# A nanobody against the strand and helices of a RelE/ParE family toxin

The surface this nanobody covers is the N-terminal strand and neighbouring helices of an archaeal RelE/ParE family toxin, from a type II toxin-antitoxin system. The binder's CDR3 runs along the strand, while CDR1 and CDR2 meet the helices. All structures and binding outcomes here come from computation, and none has been measured at the bench.

Target sequence: MYKVVFTAKARKQLVELPRPVAKRIVEKVEELAMDPFSQDIKKLAGMAFYRLRVGDYRIIFDMKNDELLVLIIKVGHRKEIYK

Starting binder: EVQLVESGGGLVQPGGSLRLSCAASGRTDSINLMAWYRQAPGKGRELVAGILLKFIPKYADSVKGRFTISRDNAKNTLYLQMNSLRPEDTAVYYCVAGNNLVISFPHITESDFDYWGQGTLVTVSS

Predicted complex (target, then binder):
Amino acid sequence: MYKVVFTAKARKQLVELPRPVAKRIVEKVEELAMDPFSQDIKKLAGMAFYRLRVGDYRIIFDMKNDELLVLIIKVGHRKEIYK
Amino acid sequence: EVQLVESGGGLVQPGGSLRLSCAASGRTDSINLMAWYRQAPGKGRELVAGILLKFIPKYADSVKGRFTISRDNAKNTLYLQMNSLRPEDTAVYYCVAGNNLVISFPHITESDFDYWGQGTLVTVSS
């Protein structure tokens, strides 16, 4: 099971979301930590990062397998996250 | 930089209730993780409950359904309402706070917390 850490930017983005949405994202990130490869993830082309899809929202993260660490880089709506 | 002051500990009979308080002061705007640890006599510290993102409570299995953690963000005060207390809940309870946000509660360790209170003793005995 991976340890999940949010960057300061990702934390700020998450707390700005409606609380029910933020709670659902946290639940999905906990599921990601238990089994990343069973989740709706995608490696982003040309980047070292992955994307987890949660409804209309996207979570951009780095996965450090040798440290068993998931680092959440940013969180946002699918229309804005890639800008 | 951040000071944590606990209160509310005491002696209570089995089945009783206590409410612990932890007032945070200083540079608290960067505090993302607050929690309660406890240390029973002759044992190591264990994580009891935490608040993630200032509003998401998490609990150790041993206290689920009996304890309620909450945070007053305007007052920077963390609370632990302890109901249905048992002798095994006897411990020094520590308020802790950290800057990093660790979401996977089972993986939270003492090193995730930069600030520790002095502890407040809770004794559950007949």
């Amino acid at each position: 099971m991976y340890k999940v850490v949010f960057t300061a930017k990702a934390r700020k983005q998450l707390v700005e979301l409606p609380r029910p949405v933020a709670k659902r994202i946290v639940e999905k990130v906990e599921e990601l930590a238990m089994d990343p490869f069973s989740q709706d993830i995608k490696k982003l082309a040309g980047m070292a990062f992955y994307r987890l899809r949660v409804g209309d929202y996207r979570i951009i993260f780095d996965m450090k397998n040798d440290e068993l660490l998931v680092l959440i880089i940013k969180v946002g709506h699918r229309k804005e996250i890639y800008k | 930089e951040v000071q944590l002051v606990e209160s509310g500990g005491g002696l209570v009979q089995p089945g009783g209730s206590l409410r612990l308080s932890c007032a945070a002061s200083g540079r608290t705007d960067s505090i993302n993780l607050m929690a309660w640890y406890r240390q029973a006599p002759g044992k190591g510290r264990e994580l009891v409950a935490g608040i993630l993102l200032k509003f998401i409570p998490k609990y150790a299995d041993s206290v689920k359904g009996r304890f309620t953690i909450s945070r007053d963000n305007a007052k920077n005060t963390l609370y632990l309402q302890m109901n249905s207390l048992r002798p095994e809940d006897t411990a020094v309870y520590y308020c802790v706070a950290g800057n990093n946000l660790v979401i996977s509660f089972p993986h939270i360790t003492e090193s995730d917390f930069d600030y520790w209170g002095q502890g407040t003793l809770v004794t559950v005995s007949s």

Numbering is sequential along each chain and follows no antibody scheme. Every substitution is in the binder and is made on the best design so far, initially the starting one.

## CDR2 and CDR3 across the site

The first design combines L53D, F55D and S104F. Binder Leu53 rests on target Leu14 and Val15, Phe55 lies against target Arg19, and Ser104 hydrogen-bonds to the backbone of target Val4. The binder bearing these substitutions is predicted to stick worse than the best design so far. It has no reliable pose, so new contacts can't be assigned. Putting carboxylates where hydrophobic side chains sat is one plausible cost.

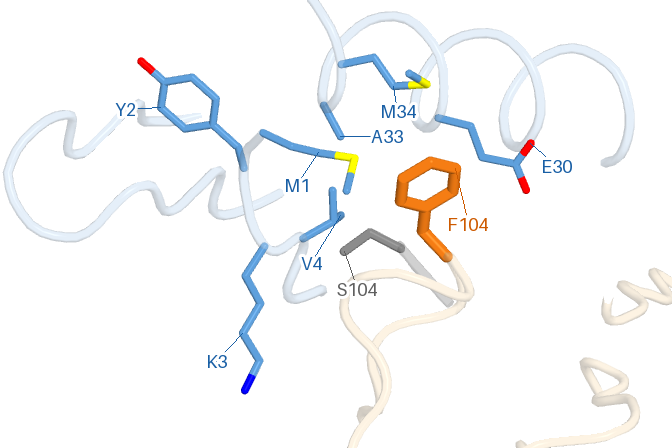
S104F near target Met1 to Val4, Glu30 and Ala33, with the old side chain gray, the new one orange and target residues blue. Dashes in these pictures mark polar contacts in a single prediction; some don't hold up in repeat predictions, and the text doesn't count them.

Next come K58Y and L101T. Binder Lys58 forms a salt bridge with target Glu30, while Leu101 touches target Phe6 and Arg11 and shares a backbone hydrogen bond with that phenylalanine. This variant is a weaker predicted binder than the best design so far. Its placement is uncertain, but tyrosine's lack of charge and threonine's smaller nonpolar surface could each contribute.

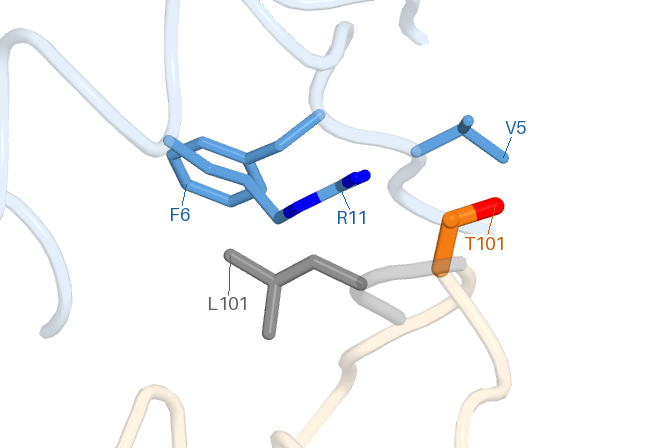
L101T beside target Val5, Phe6 and Arg11.

N32S, F55W and K58N change the residues that meet target Arg11, Arg19 and Glu30, respectively. The computed call: worse. No dependable arrangement emerges. Asparagine cannot keep the salt bridge and tryptophan may be too bulky, though the effects can't be separated.

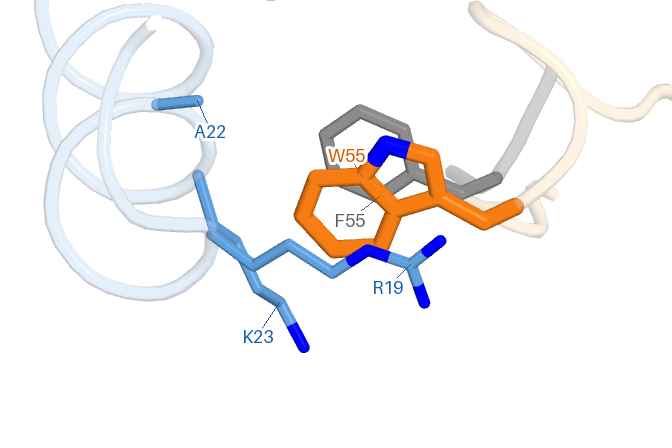
F55W beside target Arg19, Ala22 and Lys23.

L53N and F55Y add polarity where the binder covers target Leu14, Val15 and Arg19. With these in the binder, the prediction is a poorer design than the best so far. The geometry is unresolved. Tyrosine keeps the aromatic ring, so an amide facing aliphatic side chains is the more natural suspect.

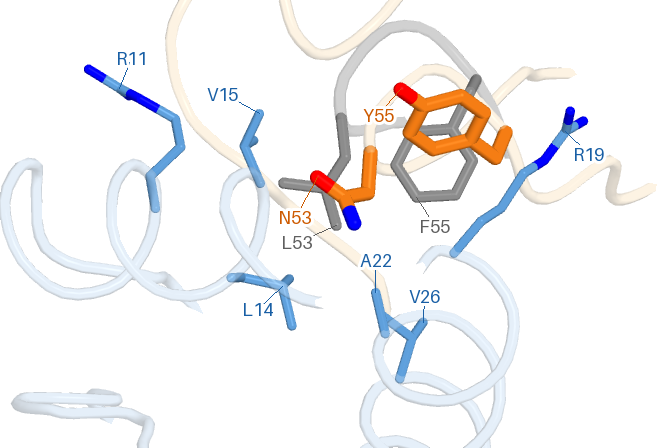
L53N and F55Y with target Leu14, Val15 and Arg19.

V102Y, P106V and H107E sit in CDR3. Binder Val102 touches target Lys3, Pro106 touches target Met1, and His107 contacts both, with a hydrogen bond to the methionine's backbone. Assessed computationally, this binder underperforms the best design so far. It finds no convincing pose. Removing proline may loosen the loop, and any attraction between glutamate and the target lysine seems insufficient to compensate.

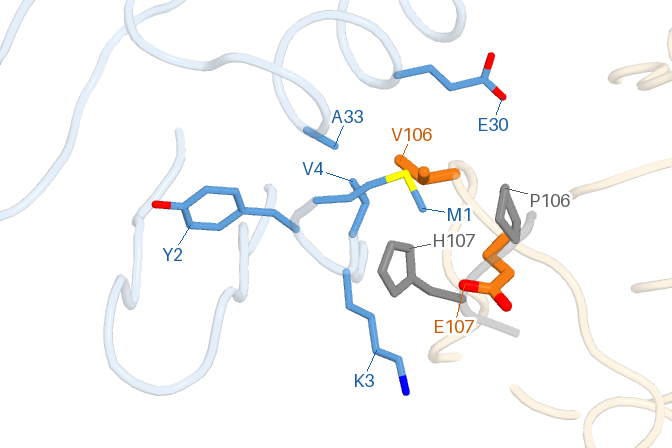
H107E and P106V near target Met1, Tyr2 and Lys3.

## Along the target's N-terminal strand

I103N, S104M and D112E come together. Binder Ile103 pairs with the backbone of target Val4 and nestles among target Val4, Phe6 and Val26. Binder Ser104 bonds to the same backbone, and Asp112 forms a salt bridge with target Lys3. This binder is expected to stick about as well as the best design so far, so the starting sequence stays.

Binder Asn103 keeps the backbone pairing and gives up contact with target Phe6 and Val26, but hydrogen-bonds to the backbone of target Tyr2 and Val4. Binder Met104 has no stable partner, and Glu112 keeps the salt bridge. Elsewhere, binder Val102 gains target Val4 and Val5, while Asn32 loses target Arg11. The gains along the strand may offset the losses.

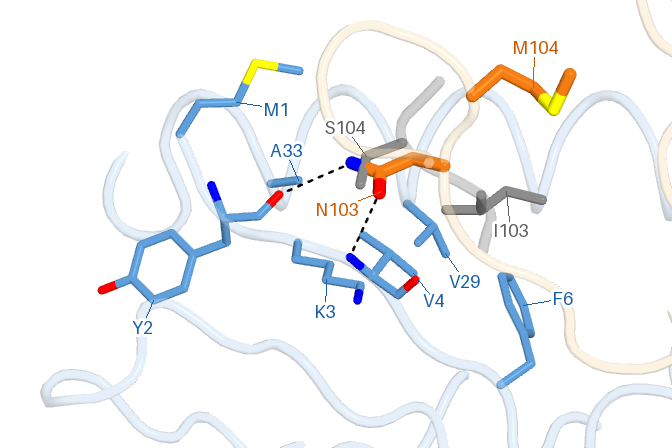
I103N and S104M with target Tyr2, Val4 and Phe6.

L101R and V102P replace the leucine against target Phe6 and Arg11 and the valine against target Lys3. The variant is modelled as a weaker binder than the best design so far. It can't be placed with confidence. Arginine could repel target Arg11, and proline may distort a stretch that pairs with the strand.

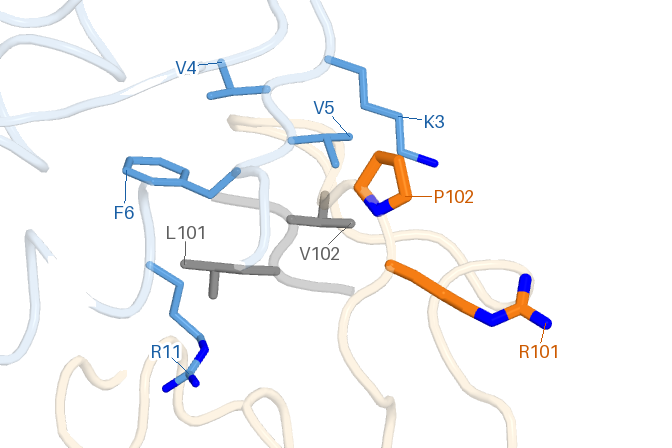
L101R and V102P laid onto the earlier design's pose, with target Lys3 to Phe6 and Arg11.

## The helices and the adjoining strand

L53S shrinks the residue on target Leu14 and Val15, and V102Y enlarges the one on target Lys3. The predicted call: worse. There is no trustworthy pose to inspect. Serine probably covers the hydrophobic patch poorly, but the tyrosine also appeared in an earlier weaker design and may share the blame.

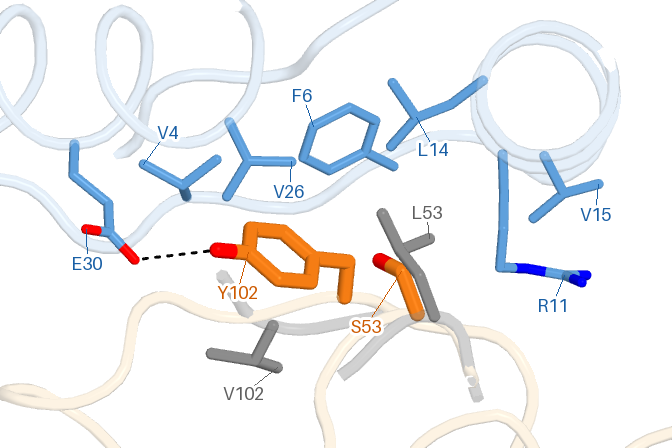
V102Y and L53S with target Val4, Phe6, Leu14 and Val15.

N32Q, F55E and P106I alter the contacts with target Arg11, Arg19 and Met1, respectively. By prediction, this is likely a poorer binder than the best design so far. Its position on the target is unclear. Glutamate beside arginine looks attractive on paper, but it sacrifices a ring that can lie along the arginine, and losing the proline may also matter.

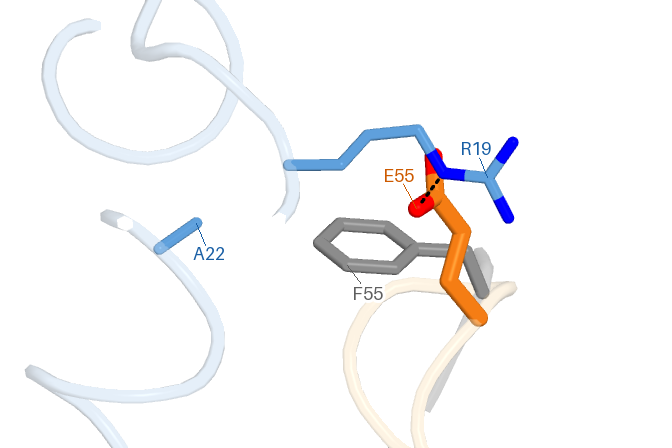
F55E beside target Arg19 and Ala22.

L53D and K58N replace the leucine on target Leu14 and Val15 and the lysine paired with target Glu30. In the computed assessment, the binder underperforms the best design so far. No clear binding mode appears, plausibly because a charge now faces a nonpolar patch while a complementary charge is gone.

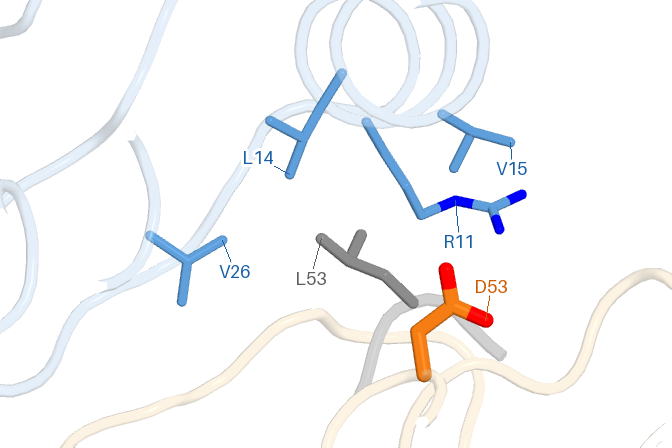
L53D among target Arg11, Leu14, Val15 and Val26.

N32D, K58T and V102G change the partners of target Arg11, Glu30 and Lys3, respectively. The binder bearing them is predicted to stick worse than the best design so far, which is still the starting one. The pose is indeterminate. Threonine cannot form the salt bridge, and glycine may make the strand-pairing segment too flexible.

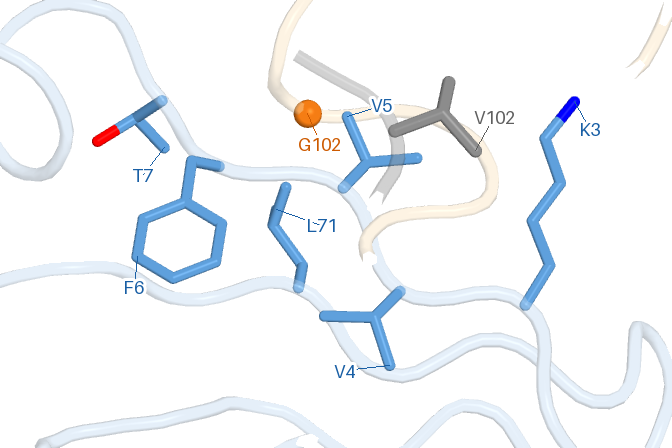
V102G laid onto the earlier design's pose, along target Lys3 to Thr7.

## Around the target's N-terminus and Arg11

The next design has N99Y, I103V and S104T. Binder Asn99 has no regular target contact, Ile103 sits among target Val4, Phe6 and Val26, and Ser104 bonds to the backbone of target Val4. This variant is a stronger predicted binder than the best design so far, and all three substitutions carry forward.

Binder Tyr99 only grazes target Arg11, Val103 keeps the same hydrophobic neighbours, and Thr104 leans on target Met1 and Val4. Yet this model loses the hydrogen bonds to the backbone of target Val4 and Phe6, and binder Val102 and Asp112 let go of target Lys3. Threonine's preference for extended backbones might help, but the contacts don't readily explain the gain.

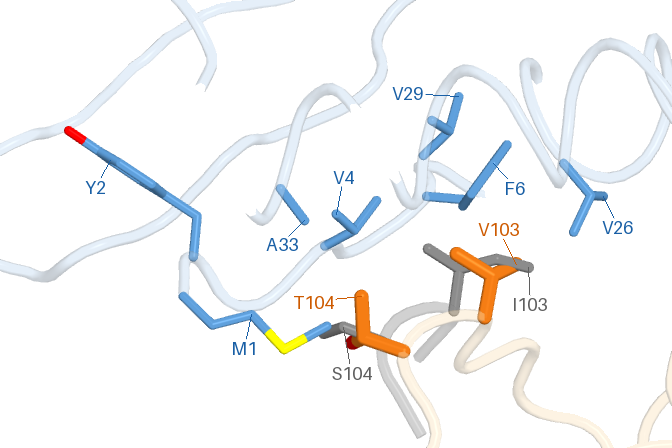
I103V and S104T with target Met1, Val4, Phe6 and Val26.

N32S and H107A follow. Binder Asn32 now only brushes target Arg11 and Val15, and His107 lies against target Met1 and Lys3. The computed call: better, so both are kept.

Binder Ser32 hydrogen-bonds to target Arg11, and Ala107 retains the contact with target Lys3. Binder Leu101 recovers its backbone bond to target Phe6 while leaving target Arg11, and binder Leu53 and Val102 regain target Val15 and Lys3, respectively. Smaller side chains may let the loops settle closer. Neither substitution is isolated, and N32S was also in a weaker design alongside CDR2 changes.

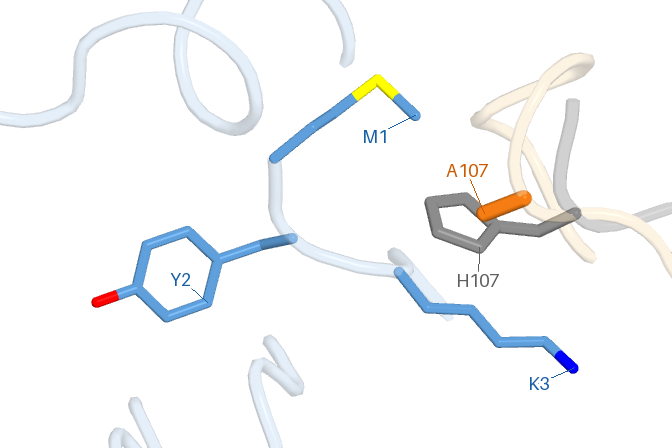
H107A beside target Met1, Tyr2 and Lys3.

D29N, P106L and D112F affect a glancing contact with target Arg11, the contact with target Met1, and the salt bridge to target Lys3, which is present again. With these in the binder, the prediction is far poorer than for the best design so far. No credible pose results. Removing acidic groups near basic target residues could hurt, as could freeing the backbone that proline constrained.

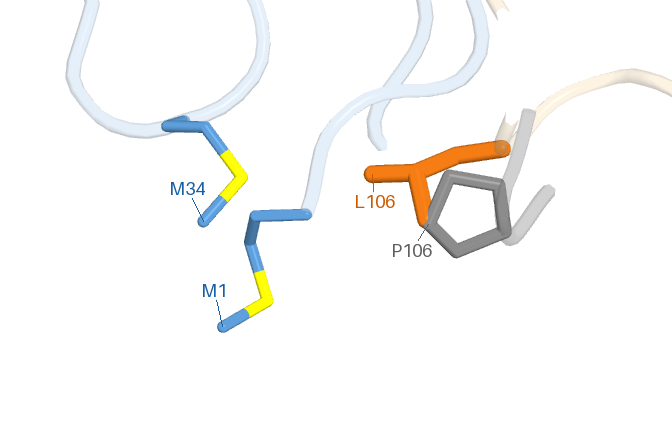
P106L near target Met1 and Met34.

S32Y and L53W put aromatic rings in place of the serine bonded to target Arg11 and the leucine on target Leu14 and Val15. As modelled, this binder underperforms the best design so far by a wide margin. It has no well-defined placement. Crowding is a reasonable guess, which would mean that hydrophobicity alone isn't enough at binder position 53.

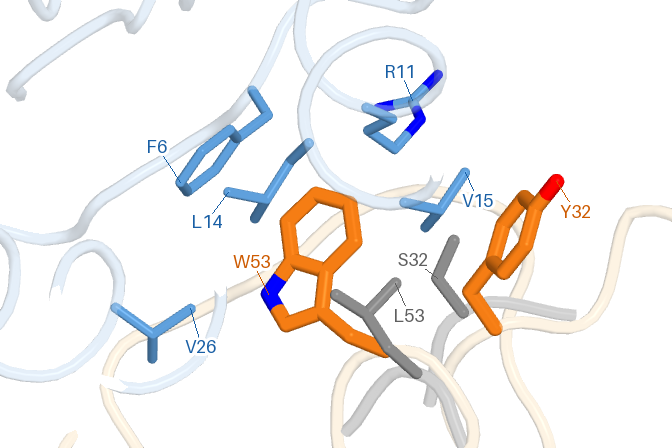
L53W and S32Y with target Arg11, Leu14 and Val15.

## CDR1 and CDR3 side chains

L33I and V102I both introduce isoleucine. Binder Leu33 makes no lasting target contact, and Val102 touches target Lys3. The binder bearing them is predicted to stick better than the best design so far, and replaces it.

Binder Ile33 still has no consistent partner, Ile102 stays on target Lys3, and Thr104 gains contact with target Glu30. Unlike the tyrosine, proline and glycine tried at position 102, isoleucine preserves the β-branched shape that suits strand pairing. An indirect effect of position 33 is also possible.

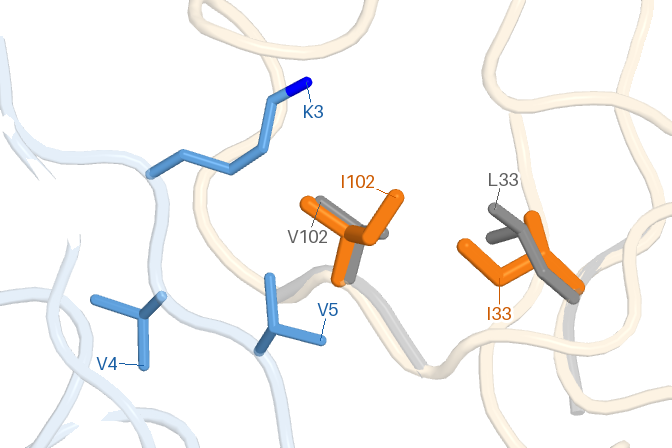
V102I and L33I, with target Lys3, Val4 and Val5.

I31D, F55Q and A107Y come next. The backbone of binder Ile31 hydrogen-bonds to target Arg11, Phe55 lies on target Arg19, and Ala107 meets target Lys3. This variant is a far weaker predicted binder than the best design so far. With its pose in doubt, the cause could be the lost ring at 55, the bulk at 107 or a disturbed CDR1.

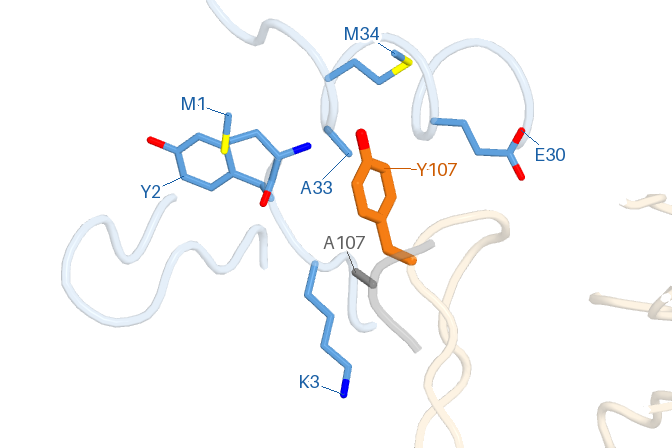
A107Y near target Met1, Tyr2, Lys3 and Ala33.

S30E, N100Q and T109K involve peripheral positions. Binder Ser30 and Thr109 just skim target Arg11 and Lys3, respectively, and Asn100 has no persistent contact. The predicted call: better, and all three carry forward.

Binder Gln100 now reaches target Val5, binder Glu30 still only skims target Arg11, and Lys109 holds no contact. The longer amide may add useful packing, and the glutamate may attract the arginine from a distance, but neither can be credited alone.

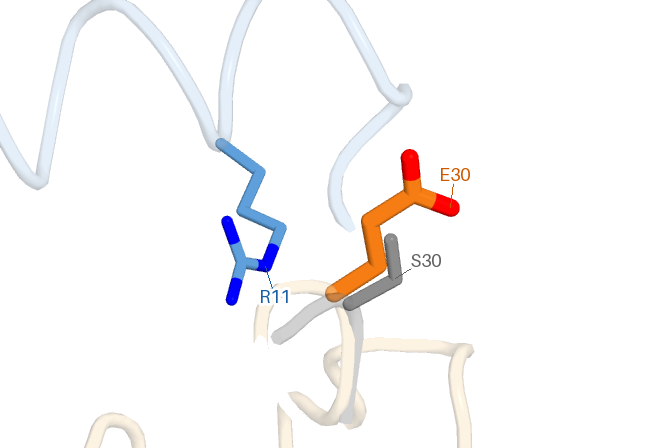
S30E near target Arg11.

K58N, V103T and A107L change the lysine paired with target Glu30, the valine among target Val4, Phe6 and Val26, and the alanine on target Lys3. The computation makes this likely a poorer binder than the best design so far.

Binder Asn58 hardly reaches target Glu30. Binder Thr103 keeps the backbone bond to target Val4, which the valine had regained, and still touches target Phe6 and Val26, but stops packing against target Val4. Binder Leu107 adds target Met1, while Thr104 gains target Lys3 and loses a hydrogen bond to the backbone of target Tyr2. The lost salt bridge and a hydroxyl in a nonpolar spot probably outweigh the additions.

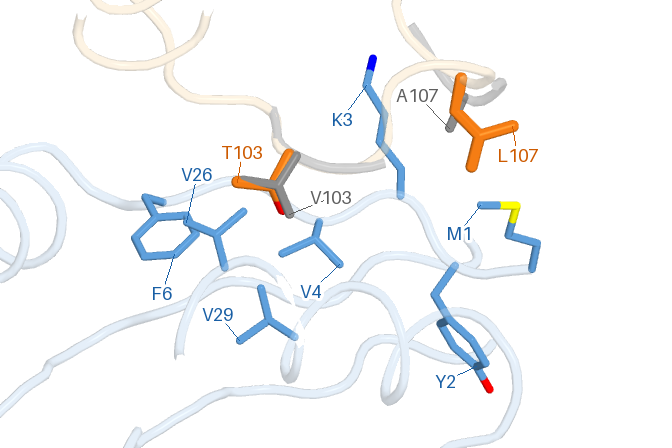
V103T and A107L with target Met1, Lys3, Val4, Phe6 and Val26.

## The whole interface

The best design overall carries S30E, N32S, L33I, N99Y, N100Q, V102I, I103V, S104T, H107A and T109K. It is predicted to bind far better than the start, with a confidently modelled interface.

Final binder: EVQLVESGGGLVQPGGSLRLSCAASGRTDEISIMAWYRQAPGKGRELVAGILLKFIPKYADSVKGRFTISRDNAKNTLYLQMNSLRPEDTAVYYCVAGYQLIVTFPAIKESDFDYWGQGTLVTVSS

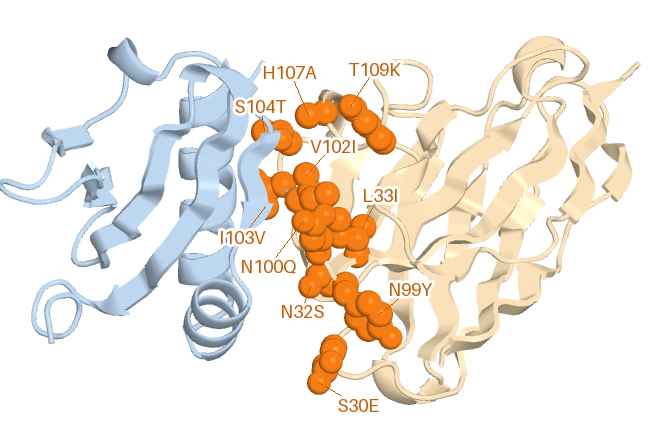
The final complex, with the target pale blue, the binder pale orange and side chains that differ from the start as orange spheres.

The predictions favor a CDR3 that pairs with the target's strand, through the backbones of binder Leu101 and Val103 to target Phe6 and Val4. They favor β-branched residues at binder positions 102 to 104: isoleucine against target Lys3, valine among target Val4, Phe6 and Val26, and threonine bonding to the backbone of target Tyr2 and Val4. Around these, the best design has Gln100 on target Val5, Pro106 on target Met1, and a small Ala107 and an acidic Asp112 at target Lys3.

On the helices, the favored binder keeps its original CDR2: a medium aliphatic Leu53 on target Leu14 and Val15, an aromatic Phe55 on target Arg19, Ile56 (never varied) on target Lys23 and Val26, and a positive Lys58 opposite target Glu30. In CDR1, the Ile31 backbone and a small polar Ser32 hold target Arg11.

The predictions argue against polar or very large residues at binder position 53, against replacing Phe55, Lys58, Leu101 or Pro106, and against glycine, proline or tyrosine at 102. Every design changes several residues at once, so these preferences are inferred from combinations, and they are firmest where different combinations agree.